Side-chain replacements in a minibinder against a DUF1508 protein

The site on this DUF1508 domain-containing protein from Paraburkholderia posed a mixed chemical problem. Its strands, loops and helix presented greasy side chains alongside an arginine, a histidine and exposed backbone, so a binder had to cover nonpolar surface without stranding polar groups. All structures and binding effects described here were computed, not measured.

Target sequence: MLFQGITVYEESAGHWRFVLASGDRCITHPLRFGSQEQALQVAQASFAGTPARVVPFRCEDPAQASDAGRIAGRAAYPDR

Starting design, an 82-residue helical minibinder: MLSIERIFRKLTKQLKKEIKEAKKDKERRLIYISFLALVRWLYRKFKKRREEAEEDLKFILKAASPKNPYLRELFEKVFFKQ

The two are predicted to dock like this:
Amino acid sequence: MLFQGITVYEESAGHWRFVLASGDRCITHPLRFGSQEQALQVAQASFAGTPARVVPFRCEDPAQASDAGRIAGRAAYPDR
Amino acid sequence: MLSIERIFRKLTKQLKKEIKEAKKDKERRLIYISFLALVRWLYRKFKKRREEAEEDLKFILKAASPKNPYLRELFEKVFFKQ
């Protein structure tokens, strides 16, 4: 399990969460935070040294949010 | 070495104590409350999917920052029998 990442996402309006990915596995934090900043602060403070990023769209599914965070920044999205 | 179930119990007990004692330190309280929620969630998972939850706990403990003083202090108390 070499890859680790934190994805911060808005699950629903005003309800922010983060998911910690390790390889193909996701560990979704059970709390909802009132802001993107709070979710990111808690994630970074708790798991310092693990890269964190924010998904730019609302997503109810933590696995989908984690996948979007992993794919973000590619010049093109080849049809998968 | 502590059993996985005892680790869950000690983490929960110590986190509740630290939250109570950190009333005036909002940042410390938030970190502990957040970590307690994760520990409790993993413990519920442990009752249903023992091996997966054990693996998740080990990962979380390794990934938790030793540079975060609140979590470092907590881990010292739980794992070094203070």

Each step applied several replacements to the parent, the best design up to that point. Replacements always refer to the binder.

Step 1 concerned L38V, E55Q and D56I, which were predicted to hurt binding. In helix 2, binder L38 had rested on target H29, whereas the valine met target L31 and V42 in a different pose. In helix 3, binder E55 and D56 had both formed salt bridges with target R25. Their neutral successors made no steady contact, so lost charge pairing may have contributed. The starting design remained the parent.

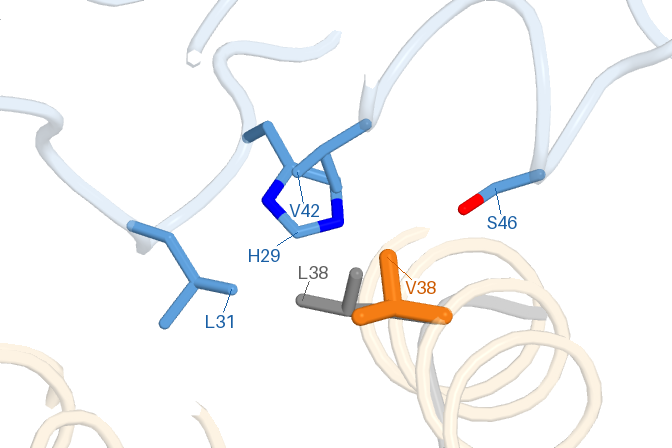
L38V near target H29, L31 and V42, with the old binder laid onto the new pose; the old side chain is gray, the new one orange and target residues blue. Only one of the repeated predictions is pictured each time, with dashes for its possible hydrogen bonds; the text goes by what most predictions agree on, which may be fewer bonds.

According to the prediction, L38I, D56N and A63V in step 2 made the binder far worse at holding the target. No reliable pose emerged, leaving the cause uncertain. Asparagine lacked the charge that paired binder D56 with target R25, and valine added bulk where binder A63 in helix 3 had lain against target F47.

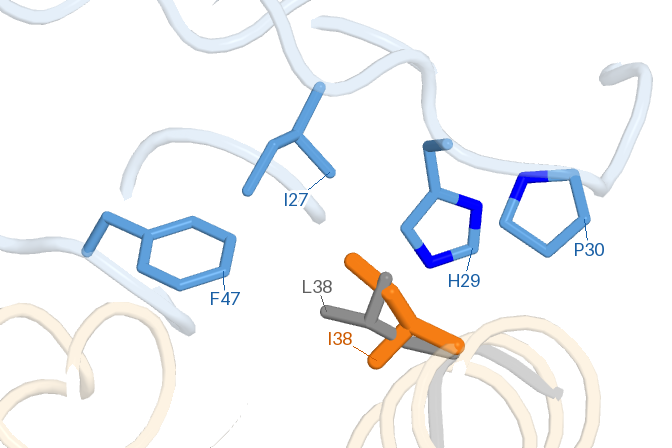
L38I near target I27, H29, P30 and F47.

When S34W, A64Y and N68M were introduced in step 3, the modelled complex was much weaker and the binder could not be placed with confidence. Binder S34 in helix 2 had hydrogen-bonded to target H29, and the loop residue N68 to the backbone of target A45. Binder A64 in helix 3 had grazed target S46 and F47. Large rings in place of small residues may have crowded the interface.

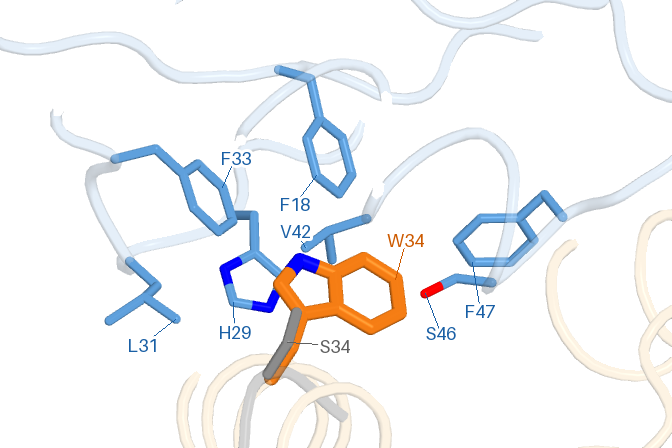
S34W near target H29, L31, F33 and V42.

Carrying L30M, I60V and N68R, the step 4 binder was expected to attach about as firmly as the parent, which was retained. At position 30 in helix 2, methionine kept target V42 but lost Q38. At position 60 in helix 3, valine kept target F47 but lost I27. The arginine found no steady partner. Modest nonpolar exchanges thus seemed tolerable, and the loop hydrogen bond dispensable.

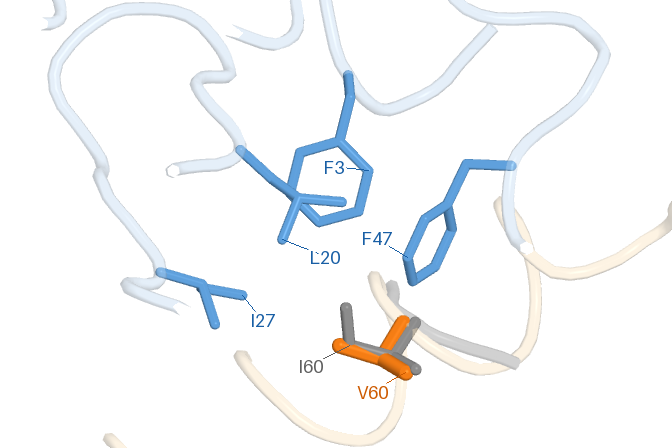
I60V near target L20, I27 and F47.

In step 5, L30Q, D56R and A64H were expected to weaken the complex greatly. Without a dependable pose, the reasons could only be inferred. Glutamine brought a polar group where leucine had covered target V42, and arginine put a positive charge where aspartate had paired with target R25.

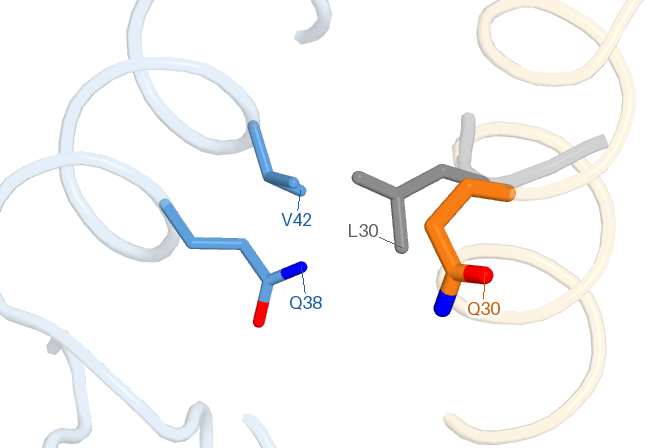
L30Q near target Q38 and V42, with the variant laid onto the parent's pose.

Step 6 turned to L30A, I60G and S65I, which severely hurt predicted binding and left the pose unresolved. The first two removed carbon that had covered target Q38, V42, I27 and F47, and glycine may also have loosened helix 3. Binder S65, in that helix, had touched target A48 and made a backbone hydrogen bond with target S46.

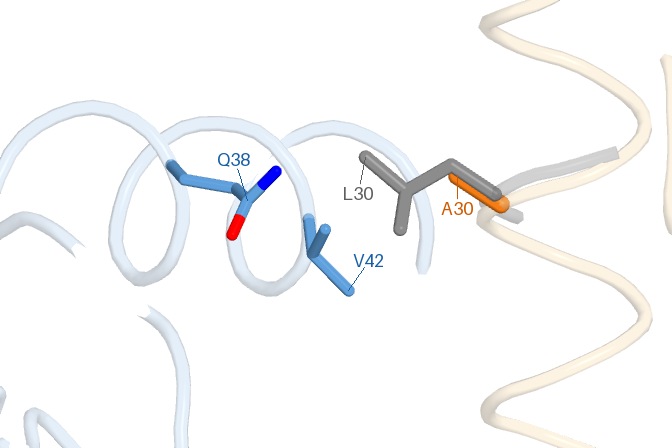
L30A near target Q38 and V42, with the variant laid onto the parent's pose.

The prediction for step 7 was that L38T, D56E and F59T made the binder far worse at holding the target. No trustworthy pose was found. The threonines offered less nonpolar surface where binder L38 had met target H29 and binder F59, in helix 3, had met target S22. Keeping a negative charge at position 56 did not rescue the combination.

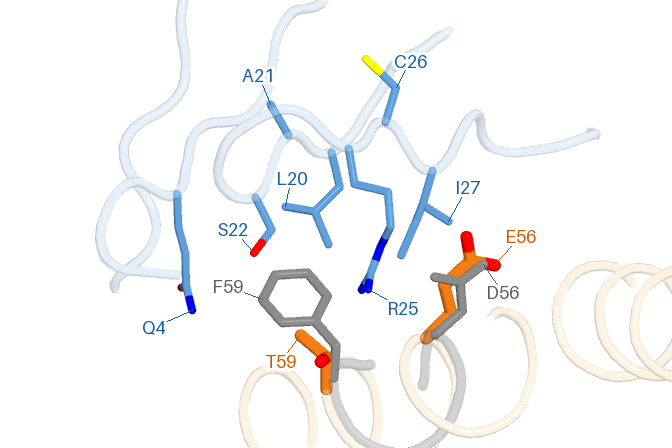
F59T and D56E near target S22, R25 and I27, with the variant laid onto the parent's pose.

With I31T, F59L and A64L introduced in step 8, the computed complex was weaker. Binder I31 in helix 2 had leaned on target A45, which threonine only brushed. Binder L59 reached target F3, R25 and I27 as well as S22, and L64 met target F47. However, binder L30, I60 and L71 lost target Q38, F47 and S46, respectively. The new packing apparently did not make up for the old.

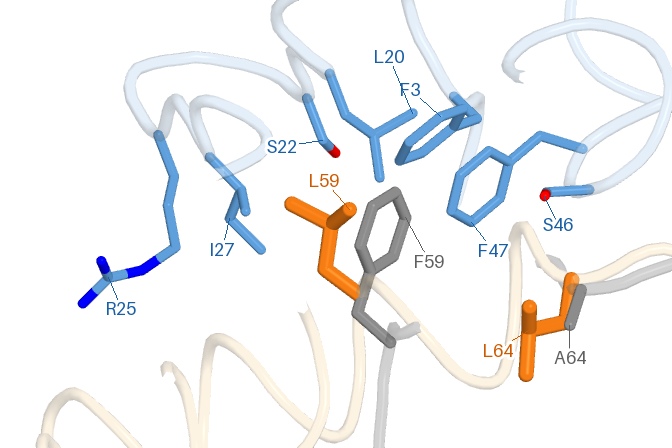
F59L and A64L near target S22, R25, I27 and F47.

Carrying F59W, P66K and L71M, the step 9 binder was predicted to attach more firmly, and it became the parent. Where phenylalanine had met only target S22, tryptophan spread over target M1, L20, A21, S22, R25, C26 and I27. Position 66 in helix 3 had no steady contact before or after, and M71 in helix 4 held target S46 more lightly than leucine had. Binder S34 gained target F33, although S34 and N68 each lost a hydrogen bond. The broad indole ring lying across the strands was the likeliest source of the gain, but it was not tested alone.

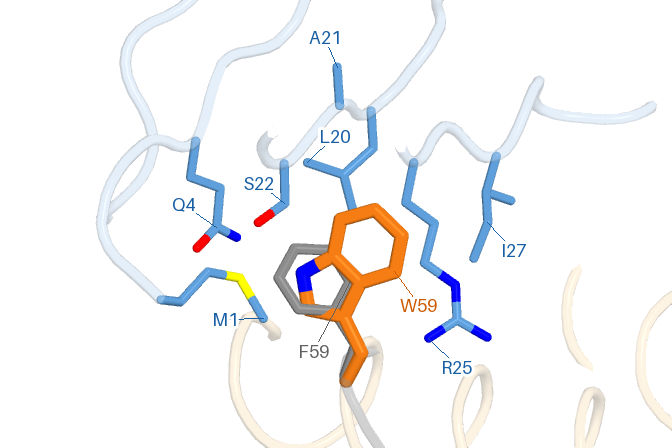
F59W near target L20, A21, S22, R25 and I27.

F35E, A64D and S65P, in step 10, were expected to weaken the complex. Glutamate gave up the light contact of binder F35, in helix 2, with target F47, while aspartate pressed a charge against target S46 and F47. Proline, which has no backbone NH, lost the hydrogen bond to target S46 and the packing on F47 and A48. New hydrogen bonds to target Q41 and T50 apparently did not compensate.

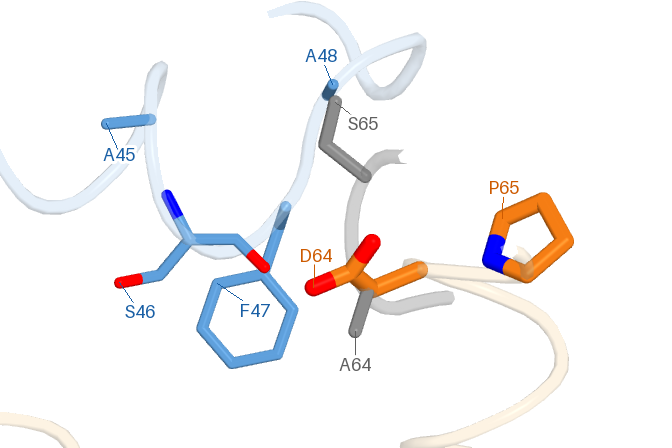
A64D and S65P near target S46, F47 and A48.

Step 11 examined E27Q, D56Y and N68M, which hurt modelled binding badly. Binder Q27 in helix 2 hydrogen-bonded to target Q41, which glutamate had only skimmed, and M68 moved from target A45 to S46. Tyrosine lay against target R25 and I27 but could not form the salt bridge. That loss may have mattered most, although binder S34 and L38 also lost packing on target F33 and P30.

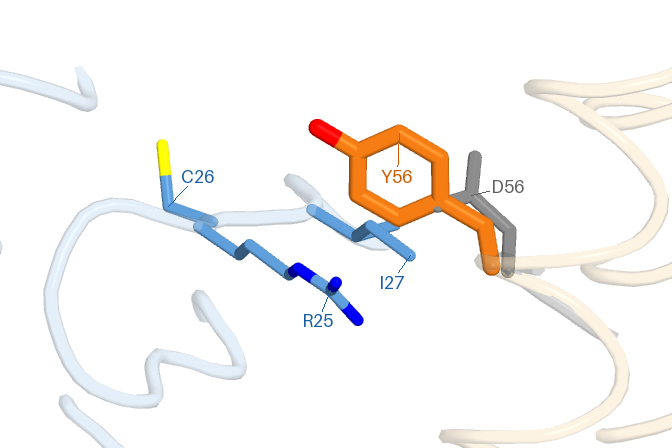
D56Y near target R25, C26 and I27.

According to the prediction, E27Q, S34R and F35Y in step 12 left the binder much worse at holding the target, with no credible pose. Binder S34 had sat against target H29, F33 and V42, probably too confined a spot for a long, charged arginine. The tyrosine added a hydroxyl near target F47.

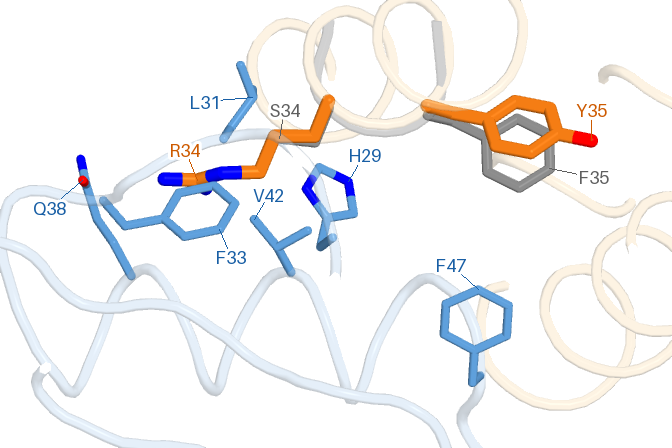
S34R and F35Y near target H29, F33, V42 and F47, with the variant laid onto the parent's pose.

When W41Y, E55K and N68S were introduced in step 13, the predicted complex was tighter, and this design became the parent. Tyrosine in helix 2 kept the tryptophan's packing on target P30. Position 55 traded its salt bridge for a backbone hydrogen bond with target R25, and serine restored the loop's hydrogen bond to the backbone of target A45. Binder I31, F35 and I60 gained packing on target V42, F47 and L20, respectively. Closer overall seating may explain the gain, which could not be assigned to one replacement.

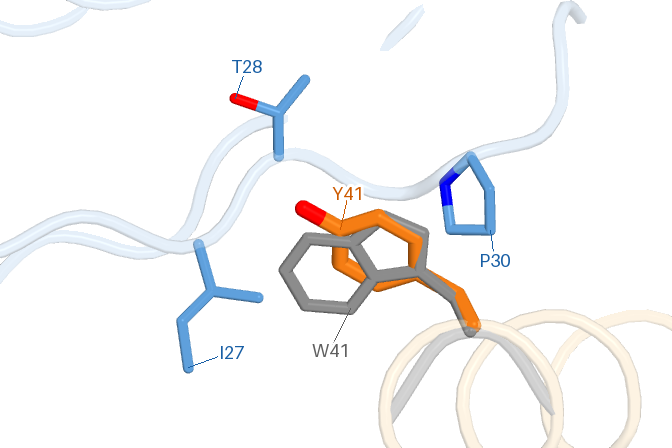
W41Y near target I27, T28 and P30.

Carrying I31T, S34H and K67W, the step 14 binder was expected to attach far less firmly, and its placement was uncertain. Threonine reduced the nonpolar cover of target V42 and A45, and histidine enlarged the serine beside target H29. Tryptophan added bulk in the loop, where binder K67 had lain along target A48 and G49 and made a backbone hydrogen bond with A48.

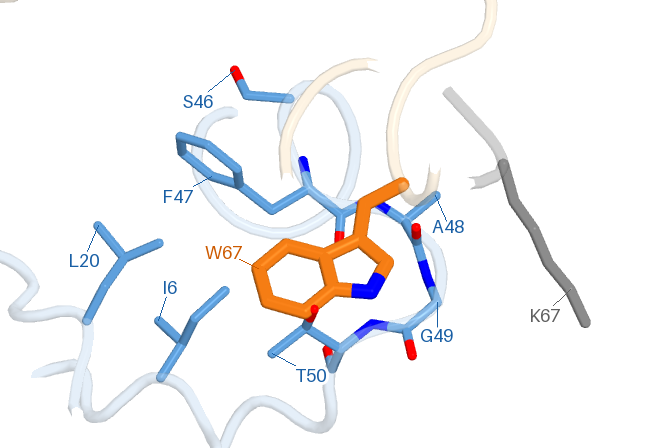
K67W near target F47, A48 and G49, with the variant laid onto the parent's pose.

In step 15, L30W, D56I and I60F were expected to weaken the complex sharply, and no convincing pose resulted. The salt bridge to target R25 was no longer possible. The aromatic rings may also have overfilled the spaces that leucine had occupied beside target Q38 and V42, and isoleucine beside target L20, I27 and F47.

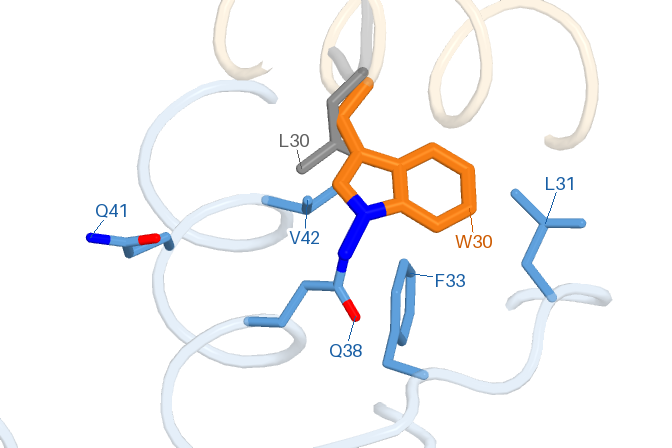
L30W near target Q38, Q41 and V42.

Step 16 concerned R40E, W59I and I60V, which left predicted binding about unchanged, so the parent was kept. Position 40 in helix 2 had no steady contact either way. Binder I59 retained target S22, R25 and I27 but lost L20, A21 and C26, while V60 lost target L20. Binder K45 also approached the like charge of target R25. These contacts did not explain the even result, which cautioned against treating tryptophan as essential.

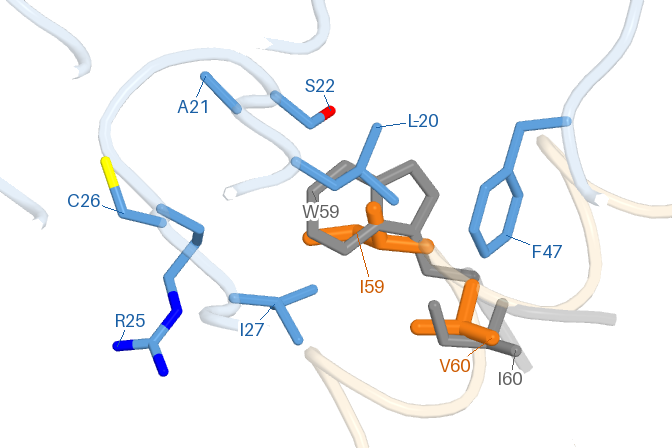
W59I and I60V near target L20, S22, R25, I27 and F47.

By the prediction, I31T, L38M and K55R in step 17 made the binder far worse at holding the target. Threonine exchanged packing on target V42 and A45 for a hydrogen bond to the A45 backbone. Methionine added target I27 to H29 and P30, and arginine lost the backbone hydrogen bond with target R25. The pose shifted, binder L30 left target Q38 and V42, and binder I60 left target L20. New hydrogen bonds from binder S34 seemed a poor substitute for that packing.

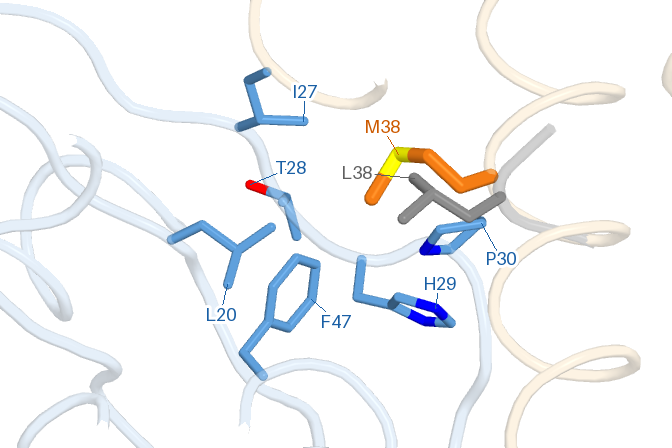
L38M near target I27, H29 and P30.

The best design overall came from step 13 and carried W41Y, E55K, F59W, P66K, N68S and L71M. It was predicted to bind far better than the start, with a confidently modelled interface in which binder K66 also reached target G49 and T50.

Final design: MLSIERIFRKLTKQLKKEIKEAKKDKERRLIYISFLALVRYLYRKFKKRREEAEKDLKWILKAASKKSPYMRELFEKVFFKQ

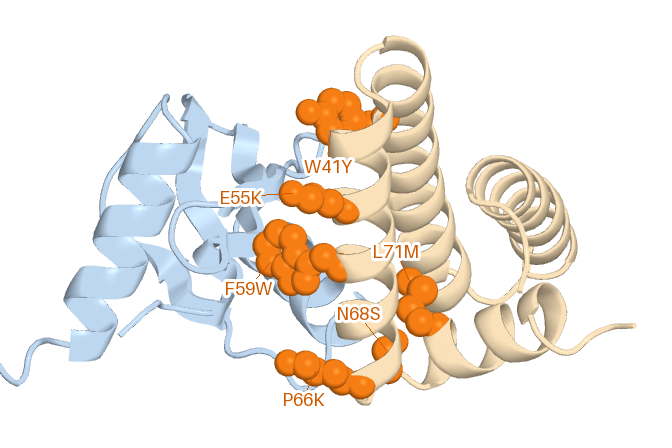
The final complex, with the target pale blue, the binder pale orange and side chains that differ from the start as orange spheres.

With the caveat that no replacement was tested alone, the predictions favored medium nonpolar side chains at binder positions 30 and 31, against the target helix. Leucine at 38 and an aromatic ring at 41 suited target H29 and P30. Tryptophan at 59 covered the target strands, although isoleucine was tolerated, and isoleucine or valine at 60 met target F47, flanked by F35 and alanines at 63 and 64. The favored polar residues were aspartate at 56 for target R25, a small serine at 34 beside target H29, and serine at 68 for the target A45 backbone, whereas position 55 needed no acid. The predictions argued against combinations that replaced D56 or L38, enlarged S34 or A64, put threonine at 31 or proline at 65, or made positions 30 and 60 much larger or smaller.